The target was an FkbM family methyltransferase from Actinomycetes.

Target sequence: MRITRGNAGWVQRYRNGTIVTPTLSSPPIGVIEKDMRDLFFHSYTPTPGDTIVELGAEYGTETLFLSRVVGRTGRVLAVEPHPATFAGLAEMVRLNDLTNVTLVQAAISDVTGMTTITDGAAVSNTTGQGDIKVPSITLADLLREANLSSVDLLKVNIEGAEGPLFGSLTMDDVREIRHMVISCHDFRADSGHGEFYRTGPAVDNALQRLGYNWIVRATDPRPWVRHYRYAAPARP

Starting minibinder sequence: MRVLTFEPKVSYKTPDGEEKKLTVYVEVALPDDFEDDEELEFANLKKIIKKIVKDVIADEYDAEDIDIKVKYKGVTYEDED

Co-folded model of the target and the binder:
Amino acid sequence: MRITRGNAGWVQRYRNGTIVTPTLSSPPIGVIEKDMRDLFFHSYTPTPGDTIVELGAEYGTETLFLSRVVGRTGRVLAVEPHPATFAGLAEMVRLNDLTNVTLVQAAISDVTGMTTITDGAAVSNTTGQGDIKVPSITLADLLREANLSSVDLLKVNIEGAEGPLFGSLTMDDVREIRHMVISCHDFRADSGHGEFYRTGPAVDNALQRLGYNWIVRATDPRPWVRHYRYAAPARP
Amino acid sequence: MRVLTFEPKVSYKTPDGEEKKLTVYVEVALPDDFEDDEELEFANLKKIIKKIVKDVIADEYDAEDIDIKVKYKGVTYEDED
């Protein structure tokens, strides 16, 4: 087993793959995959050849898992705005030879152009707050530029930006999207990090407006899991 | 590259109660000019390696009652090519 300090983070080589992490304290891939399988595939079941769009890919440990479950005939479109985090994500994709992964360095937003994000070392970053300037892209522009005609799963983990994002979405924006798994960040608001993170109600209102049914794991002992939304269209 | 070598010695039980033992080699490779941080302090590094190995053993071997003793074996130097 070898752990290497690379330019973009700690490169941890396991038998079942390589991860790039900002710190050495990250769990190994097998533990991560078990947790991710429970968390992402609670109601959506992946099929080889599926297309997944991942908003907030971070260092790509989840991206590695998503790439594998859709197989070589599937696609993953991974979006991460932070320059250093994106460098780690790109290194992970390269080290694992993930040919079915497309990377986009941008913040997902209601406007294609430029925005700001917080500069969090090895942590989540909040869009529209902070002093790091990065590209922004709308969901519509993202899907169009990637030439995606259908999306089997939209996975969203964007640290409170899911509230404004979903508030801005139209029926046309989501027409090609079957399932969604959305990390709402209300547990951060409950912990005193600001009401910006209380995004569950805004996402729920948007899902209803957009014609989705959804479920919530309200009694899960893990506080962050309680705020995930698992959505599918109310009509096929 | 500055390579730190550790030798975790592992004992665990299978789900049917059989005791197993194994030795793992763990190498931590650093650029020669890499400045040490809190994670590289020896006590912290041994603790981190112990947790990583424990999590790997628990996952890959369906292991219970895992005990790990981490020995530092020394430092070697490799070309960065």
């Amino acid at each position: 087993m070898r752990i290497t300090r690379g330019n973009a983070g700690w490169v941890q080589r396991y038998r079942n793959g390589t991860i790039v992490t900002p710190t050495l304290s990250s769990p190994p891939i097998g533990v991560i995959e078990k947790d991710m399988r429970d968390l992402f595939f609670h109601s959506y079941t992946p099929t080889p050849g599926d297309t997944i769009v991942e908003l907030g890919a971070e260092y790509g440990t989840e991206t590695l898992f998503l790439s594998r479950v859709v197989g070589r005939t599937g696609r993953v479109l991974a979006v991460e705005p932070h320059p250093a985090t994106f460098a780690g994500l790109a290194e992970m994709v390269r080290l694992n030879d993930l040919t079915n992964v497309t990377l986009v360095q941008a913040a997902i937003s209601d406007v294609t152009g430029m925005t700001t994000i917080t500069d969090g070392a090895a942590v989540s970053n909040t869009t529209g707050q902070g002093d790091i300037k990065v590209p922004s892209i709308t969901l519509a522009d993202l899907l169009r530029e990637a030439n995606l005609s259908s999306v089997d799963l939209l996975k969203v983990n964007i640290e409170g930006a899911e509230g404004p994002l979903f508030g801005s979405l139209t029926m046309d924006d989501v027409r090609e999207i079957r399932h969604m798994v959305i990390s709402c960040h209300d547990f951060r608001a409950d912990s005193g990090h600001g009401e910006f993170y209380r995004t569950g109600p805004a996402v729920d209102n948007a899902l209803q407006r957009l014609g989705y049914n959804w479920i919530v794991r309200a009694t899960d002992p893990r506080p962050w899991v309680r705020h995930y939304r698992y959505a599918a269209p109310a009509r096929p | 590259m500055r390579v730190l070598t550790f030798e975790p010695k592992v004992s665990y039980k299978t789900p049917d109660g059989e005791e197993k033992k194994l030795t793992v080699y763990v190498e931590v490779a650093l650029p020669d000019d890499f400045e040490d941080d809190e994670e590289l302090e020896f006590a912290n590094l041994k603790k981190i390696i112990k947790k990583i190995v424990k999590d790997v053993i628990a996952d890959e071997y369906d292991a219970e009652d895992i005990d790990i003793k981490v020995k530092y074996k020394g430092v070697t130097y490799e070309d960065e090519d």

All structures and outcomes were computed, so each verdict reflects a prediction rather than an experiment.

Trial 1 changed I to A at position 48, in the binder's first helix, where isoleucine lay against target L24. Predicted affinity was about the same, and the starting sequence remained the working design. A48 still reached L24, and binder V28, A29 and E39 picked up contacts that may have offset the smaller side chain.

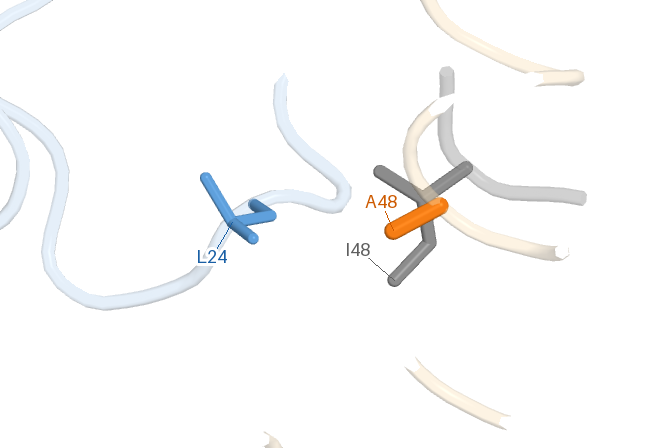
I to A at position 48 beside target L24, with the old side chain gray, the new one orange and target residues blue. Dashes in these pictures mark polar contacts in a single prediction; a bond that most other predictions lack is treated as absent in the text.

Trial 2 changed E to M at position 60, a helix residue that formed a salt bridge with target R15. The calculation showed no preference, and the mutation was dropped. M60 made no stable contact with the target, suggesting that the bridge contributed little.

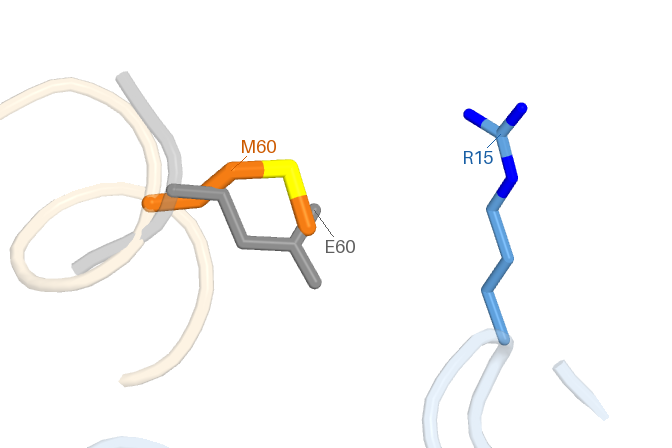
E to M at position 60, with target R15.

Trial 3 changed V to M at position 28, in the binder's second strand, where valine only grazed target I3 and W10. Binding was about as likely as before, by the model, so valine stayed. M28 rested on I3, and contacts formed between binder M1 and target T4 and between binder L40 and target W10, without evident benefit.

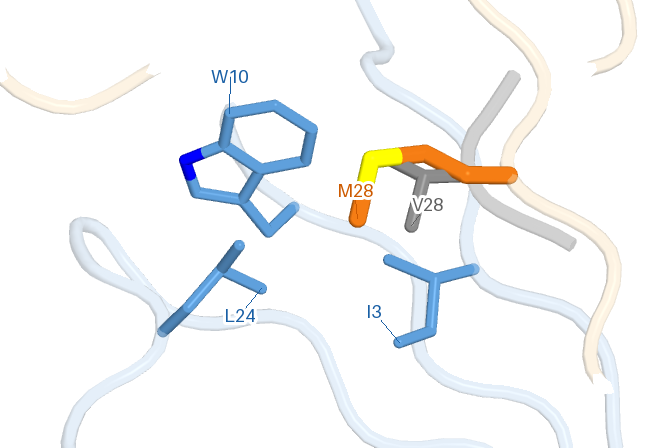
V to M at position 28, with target I3, W10 and L24.

Trial 4 changed V to A at position 26, on the same strand, where valine made marginal contact with target M1. Expected affinity held level, and the mutation was not kept. A26 packed against that methionine, while binder I52 and V53 reached target Y14 and M1, respectively, perhaps compensating for the lost bulk.

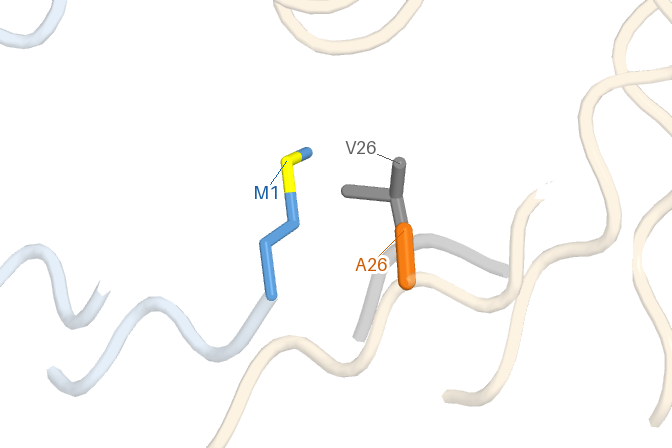
V to A at position 26, with target M1.

Trial 5 combined Y to F at position 25 with D to N at position 55. Y25 made a backbone hydrogen bond with target M1, and the helix residue D55 lay against target P28. The pair was neither favored nor disfavored by the calculation and was set aside. Both contacts persisted, and neither appeared to need the tyrosine hydroxyl or the aspartate charge.

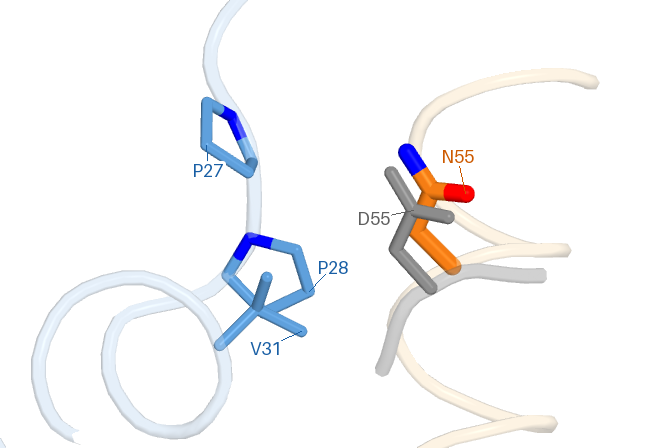
D to N at position 55, with target P27, P28 and V31.

Trial 6 combined V to I at position 28 with D to L at position 59. V28 skimmed target I3 and W10, while D59, in the helix, touched target G30 and formed a salt bridge with target K34. The pair was expected to enhance affinity, and both mutations entered the working design. I28 packed against I3, and L59 kept the G30 contact without the bridge. Target W10 gained a hydrogen bond from binder E39 and a contact with binder L40. Better nonpolar packing was a plausible cause, although neither mutation could be credited alone.

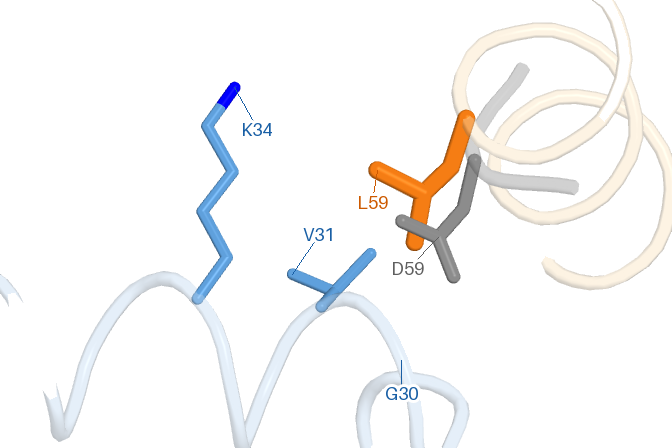
D to L at position 59, with target G30, V31 and K34.

Trial 7 combined E to Y at position 39 with E to I at position 78. The loop residue E39 touched target T23 and L24 and hydrogen-bonded to W10 and the L24 backbone. E78, in the third strand, formed a salt bridge with target R2. This variant was less likely to bind, by the model, and was discarded. Y39 lay against W10 and L24 without the hydrogen bonds, I78 hardly reached R2, and binder L40 lost W10. Removing either glutamate's polar interactions could have accounted for the decline.

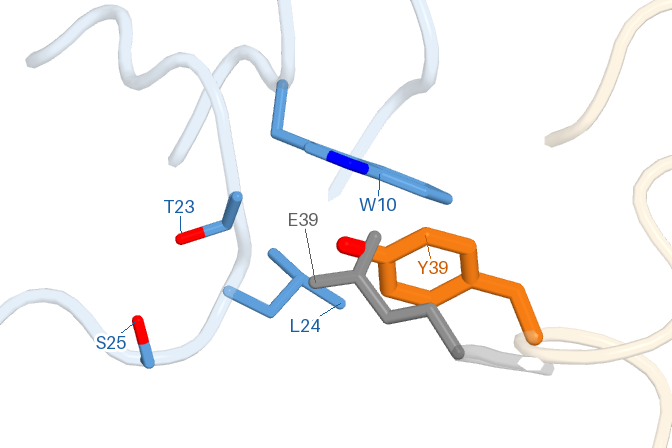
E to Y at position 39, with target W10, T23, L24 and S25.

Trial 8 changed P to E at position 31, in the loop after the second strand, where proline sat against target R5. The mutation was strongly disfavored by the calculation, and proline was retained. E31 only brushed target R5, G6 and N7, forming no salt bridge despite the nearby arginine. Proline's rigid ring probably both supplied a packing surface and held the loop in shape.

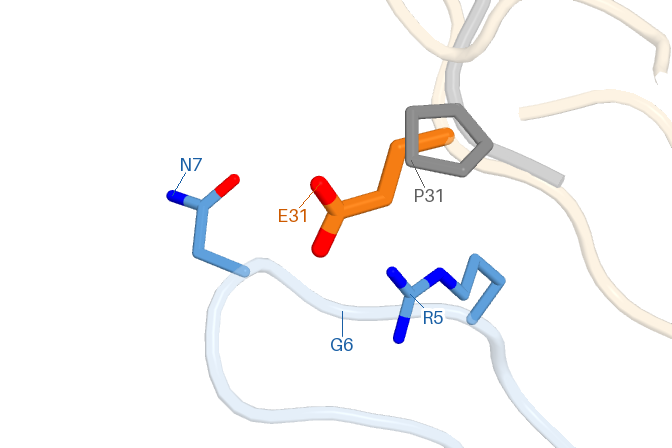
P to E at position 31, with target R5, G6 and N7.

Trial 9 combined P to I at position 31 with L to M at position 40, loop residues that contacted target R5 and W10, respectively. The pair was expected to reduce affinity sharply and was rejected. The binder could not be placed reliably on the target, so no new contacts could be assigned. The result again fitted a need for proline, though an effect of M40 could not be excluded.

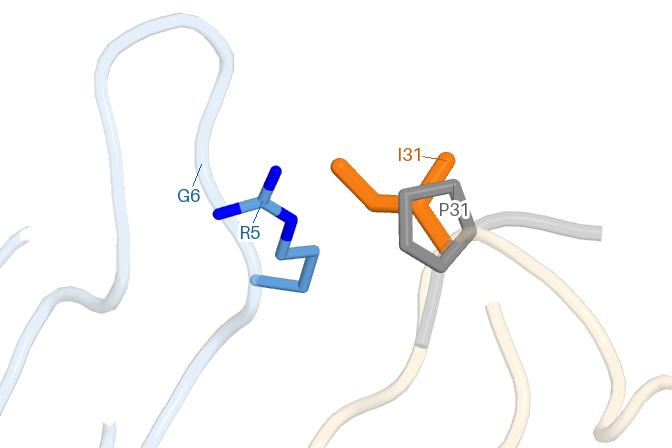
P to I at position 31, with target R5 and G6.

Trial 10 changed A to M at position 29, a strand residue that touched target R2 and T4 and made backbone hydrogen bonds with I3 and R5. Predicted affinity scarcely moved, and alanine stayed. M29 preserved all these interactions, as might be expected where strand pairing matters more than side-chain size.

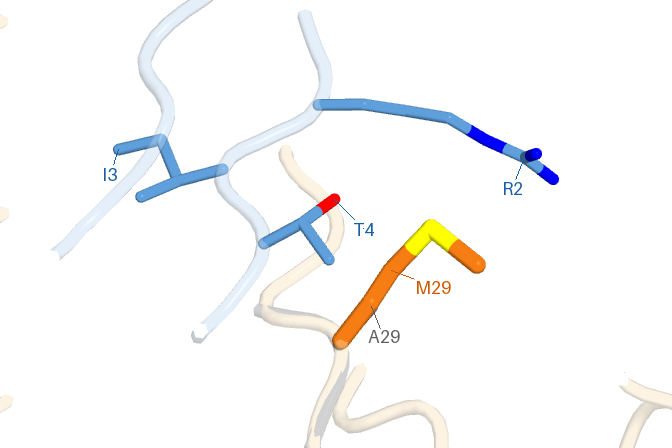
A to M at position 29, with target R2, I3 and T4.

Trial 11 changed F to Y at position 34, a loop residue whose ring lay against target R5 and W10. The calculation favored the mutation, which joined the working design. Y34 kept both partners, and binder V3, V26 and I48 gained contacts with target R2, M1 and S25, respectively, while binder E39 lost its hydrogen bond to W10. No hydrogen bond from the new hydroxyl was seen, so the benefit may have come from a subtle reseating of the binder.

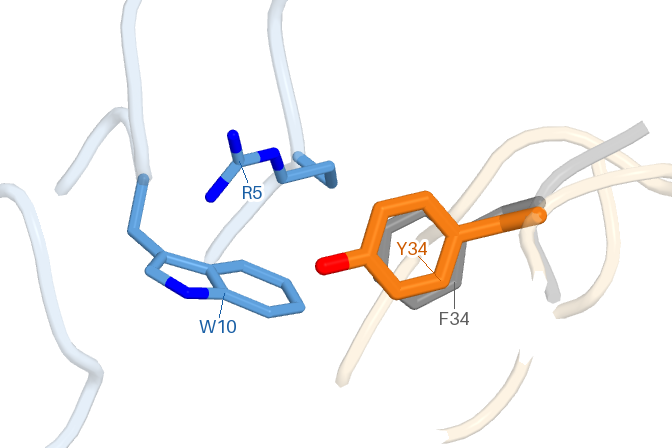
F to Y at position 34, with target R5 and W10.

Trial 12 changed V to I at position 56, a helix residue in contact with target P28. By the model, the variant was more likely to bind, and it became the working design. I56 reached target M1 as well as P28, and binder E39 gained a hydrogen bond to target S25. The extra carbon probably helped fill the nonpolar space between M1 and P28.

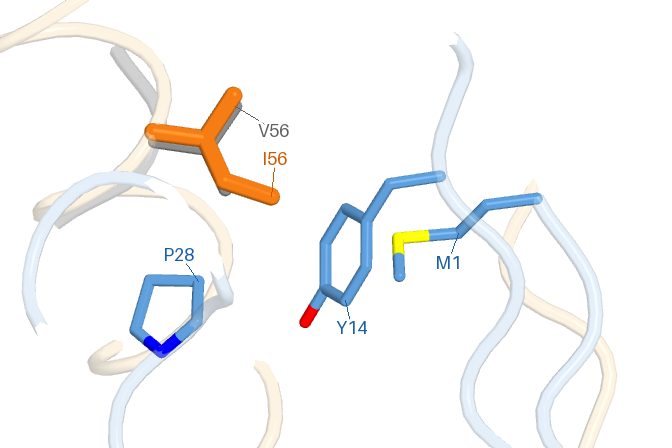
V to I at position 56, with target M1, Y14 and P28.

Trial 13 changed Y to M at position 34, replacing the ring that rested on target R5 and W10. This was expected to reduce affinity, so tyrosine remained. M34 touched both residues, but binder V3 and A29 lost target R2, and binder I28 lost target I3. A flat aromatic ring, which can pack against arginine and tryptophan, seemed to seat the binder better than a flexible chain.

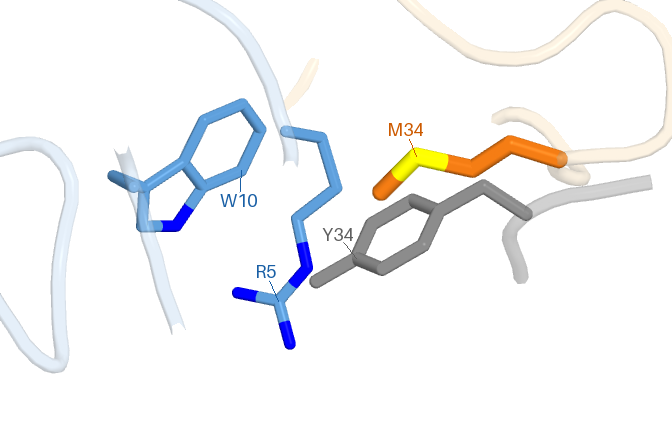
Y to M at position 34, with target R5 and W10.

Trial 14 combined V to A at position 26 with I to M at position 28. V26 now packed against target M1, and I28 against target I3 and W10. The model made binding much less likely, and neither mutation was kept. A26 held M1 and M28 held I3, but M28 missed W10. Binder V3 and A29 lost target R2 and binder E39 lost target T23, although binder I49 and I52 gained contacts. Alanine and methionine had each been neutral here in the starting design, so the penalty may have reflected their combination or a greater reliance on branched side chains in the working design.

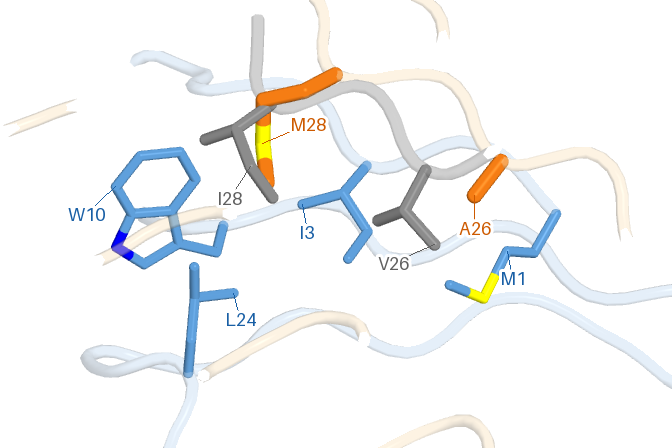
V to A at position 26 and I to M at position 28, with target M1, I3, W10 and L24.

Trial 15 combined N to H at position 44 with I to V at position 48, both in the first helix. N44 had no lasting target contact, whereas I48 lay against target L24 and S25. Expected affinity was essentially unchanged, and the working design stood. H44 grazed S25, V48 kept both partners, and binder E39 lost its hydrogen bonds to S25. Those bonds seemed dispensable, and position 48 again tolerated a smaller residue.

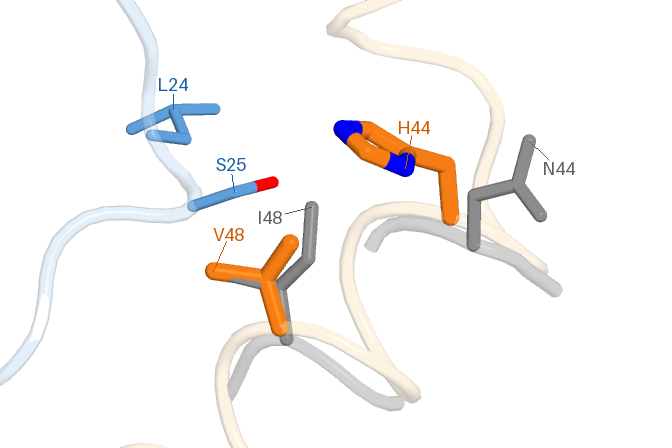
N to H at position 44 and I to V at position 48, with target L24 and S25.

Trial 16 changed D to V at position 55, where aspartate touched target P28. The mutation was disfavored by the calculation and was not adopted. V55 still met P28 and binder I52 gained target Y14, but binder I56 lost P28 and binder L59 lost target G30. Because asparagine had been tolerated, valine's branched, nonpolar shape was a likelier cause than the lost charge, perhaps shifting the helix.

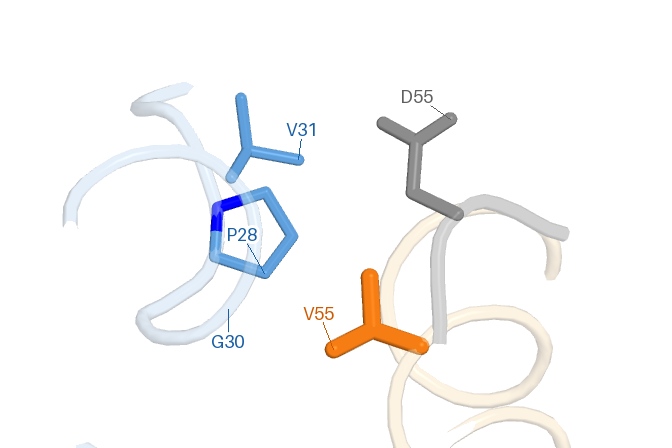
D to V at position 55, with target P28, G30 and V31.

The best design overall came from trial 12 and carried V to I at position 28, F to Y at 34, V to I at 56 and D to L at 59. It had a confidently predicted interface and was expected to bind far better than the starting design.

Final sequence: MRVLTFEPKVSYKTPDGEEKKLTVYVEIALPDDYEDDEELEFANLKKIIKKIVKDIIALEYDAEDIDIKVKYKGVTYEDED

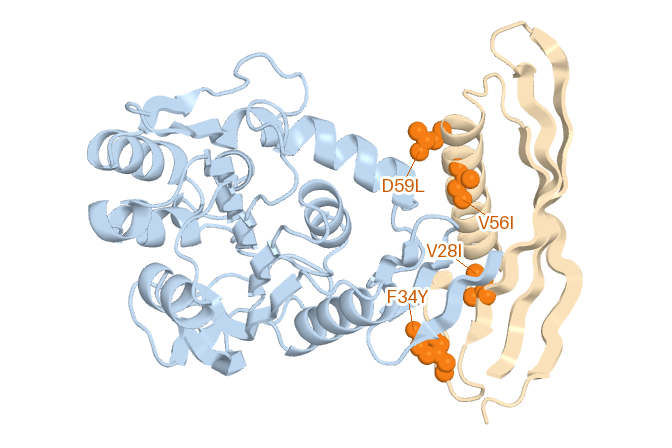
The final complex, with the target pale blue, the binder pale orange and the side chains that differ from the start as orange spheres.

The predictions favored a binder that paired its strand with the target's first strand, through backbone hydrogen bonds from binder positions 25, 27 and 29 to target M1, I3 and R5. Between them, branched nonpolar side chains suited binder position 26, against target M1, and position 28, against target I3 and W10. The following loop did best with proline at 31 against target R5 and an aromatic ring at 34, preferably tyrosine, against R5 and W10. On the binder helix, the calculations preferred isoleucine at 56, spanning target M1 and P28, and a small polar residue at 55. Leucine at 59, over target G30 and V31, was favored in company with isoleucine at 28.

Binder E27 and E78 supplied salt bridges to target R2, and binder E39 hydrogen-bonded to the target loop at L24 and S25, although none was tested alone. The bridges to target R15 and K34 appeared expendable, and binder positions 29 and 48 tolerated changes in size. The predictions argued against replacing the binder's P31, removing the ring at 34, placing valine at 55, exchanging E39 and E78 together for tyrosine and isoleucine, or combining alanine at 26 with methionine at 28.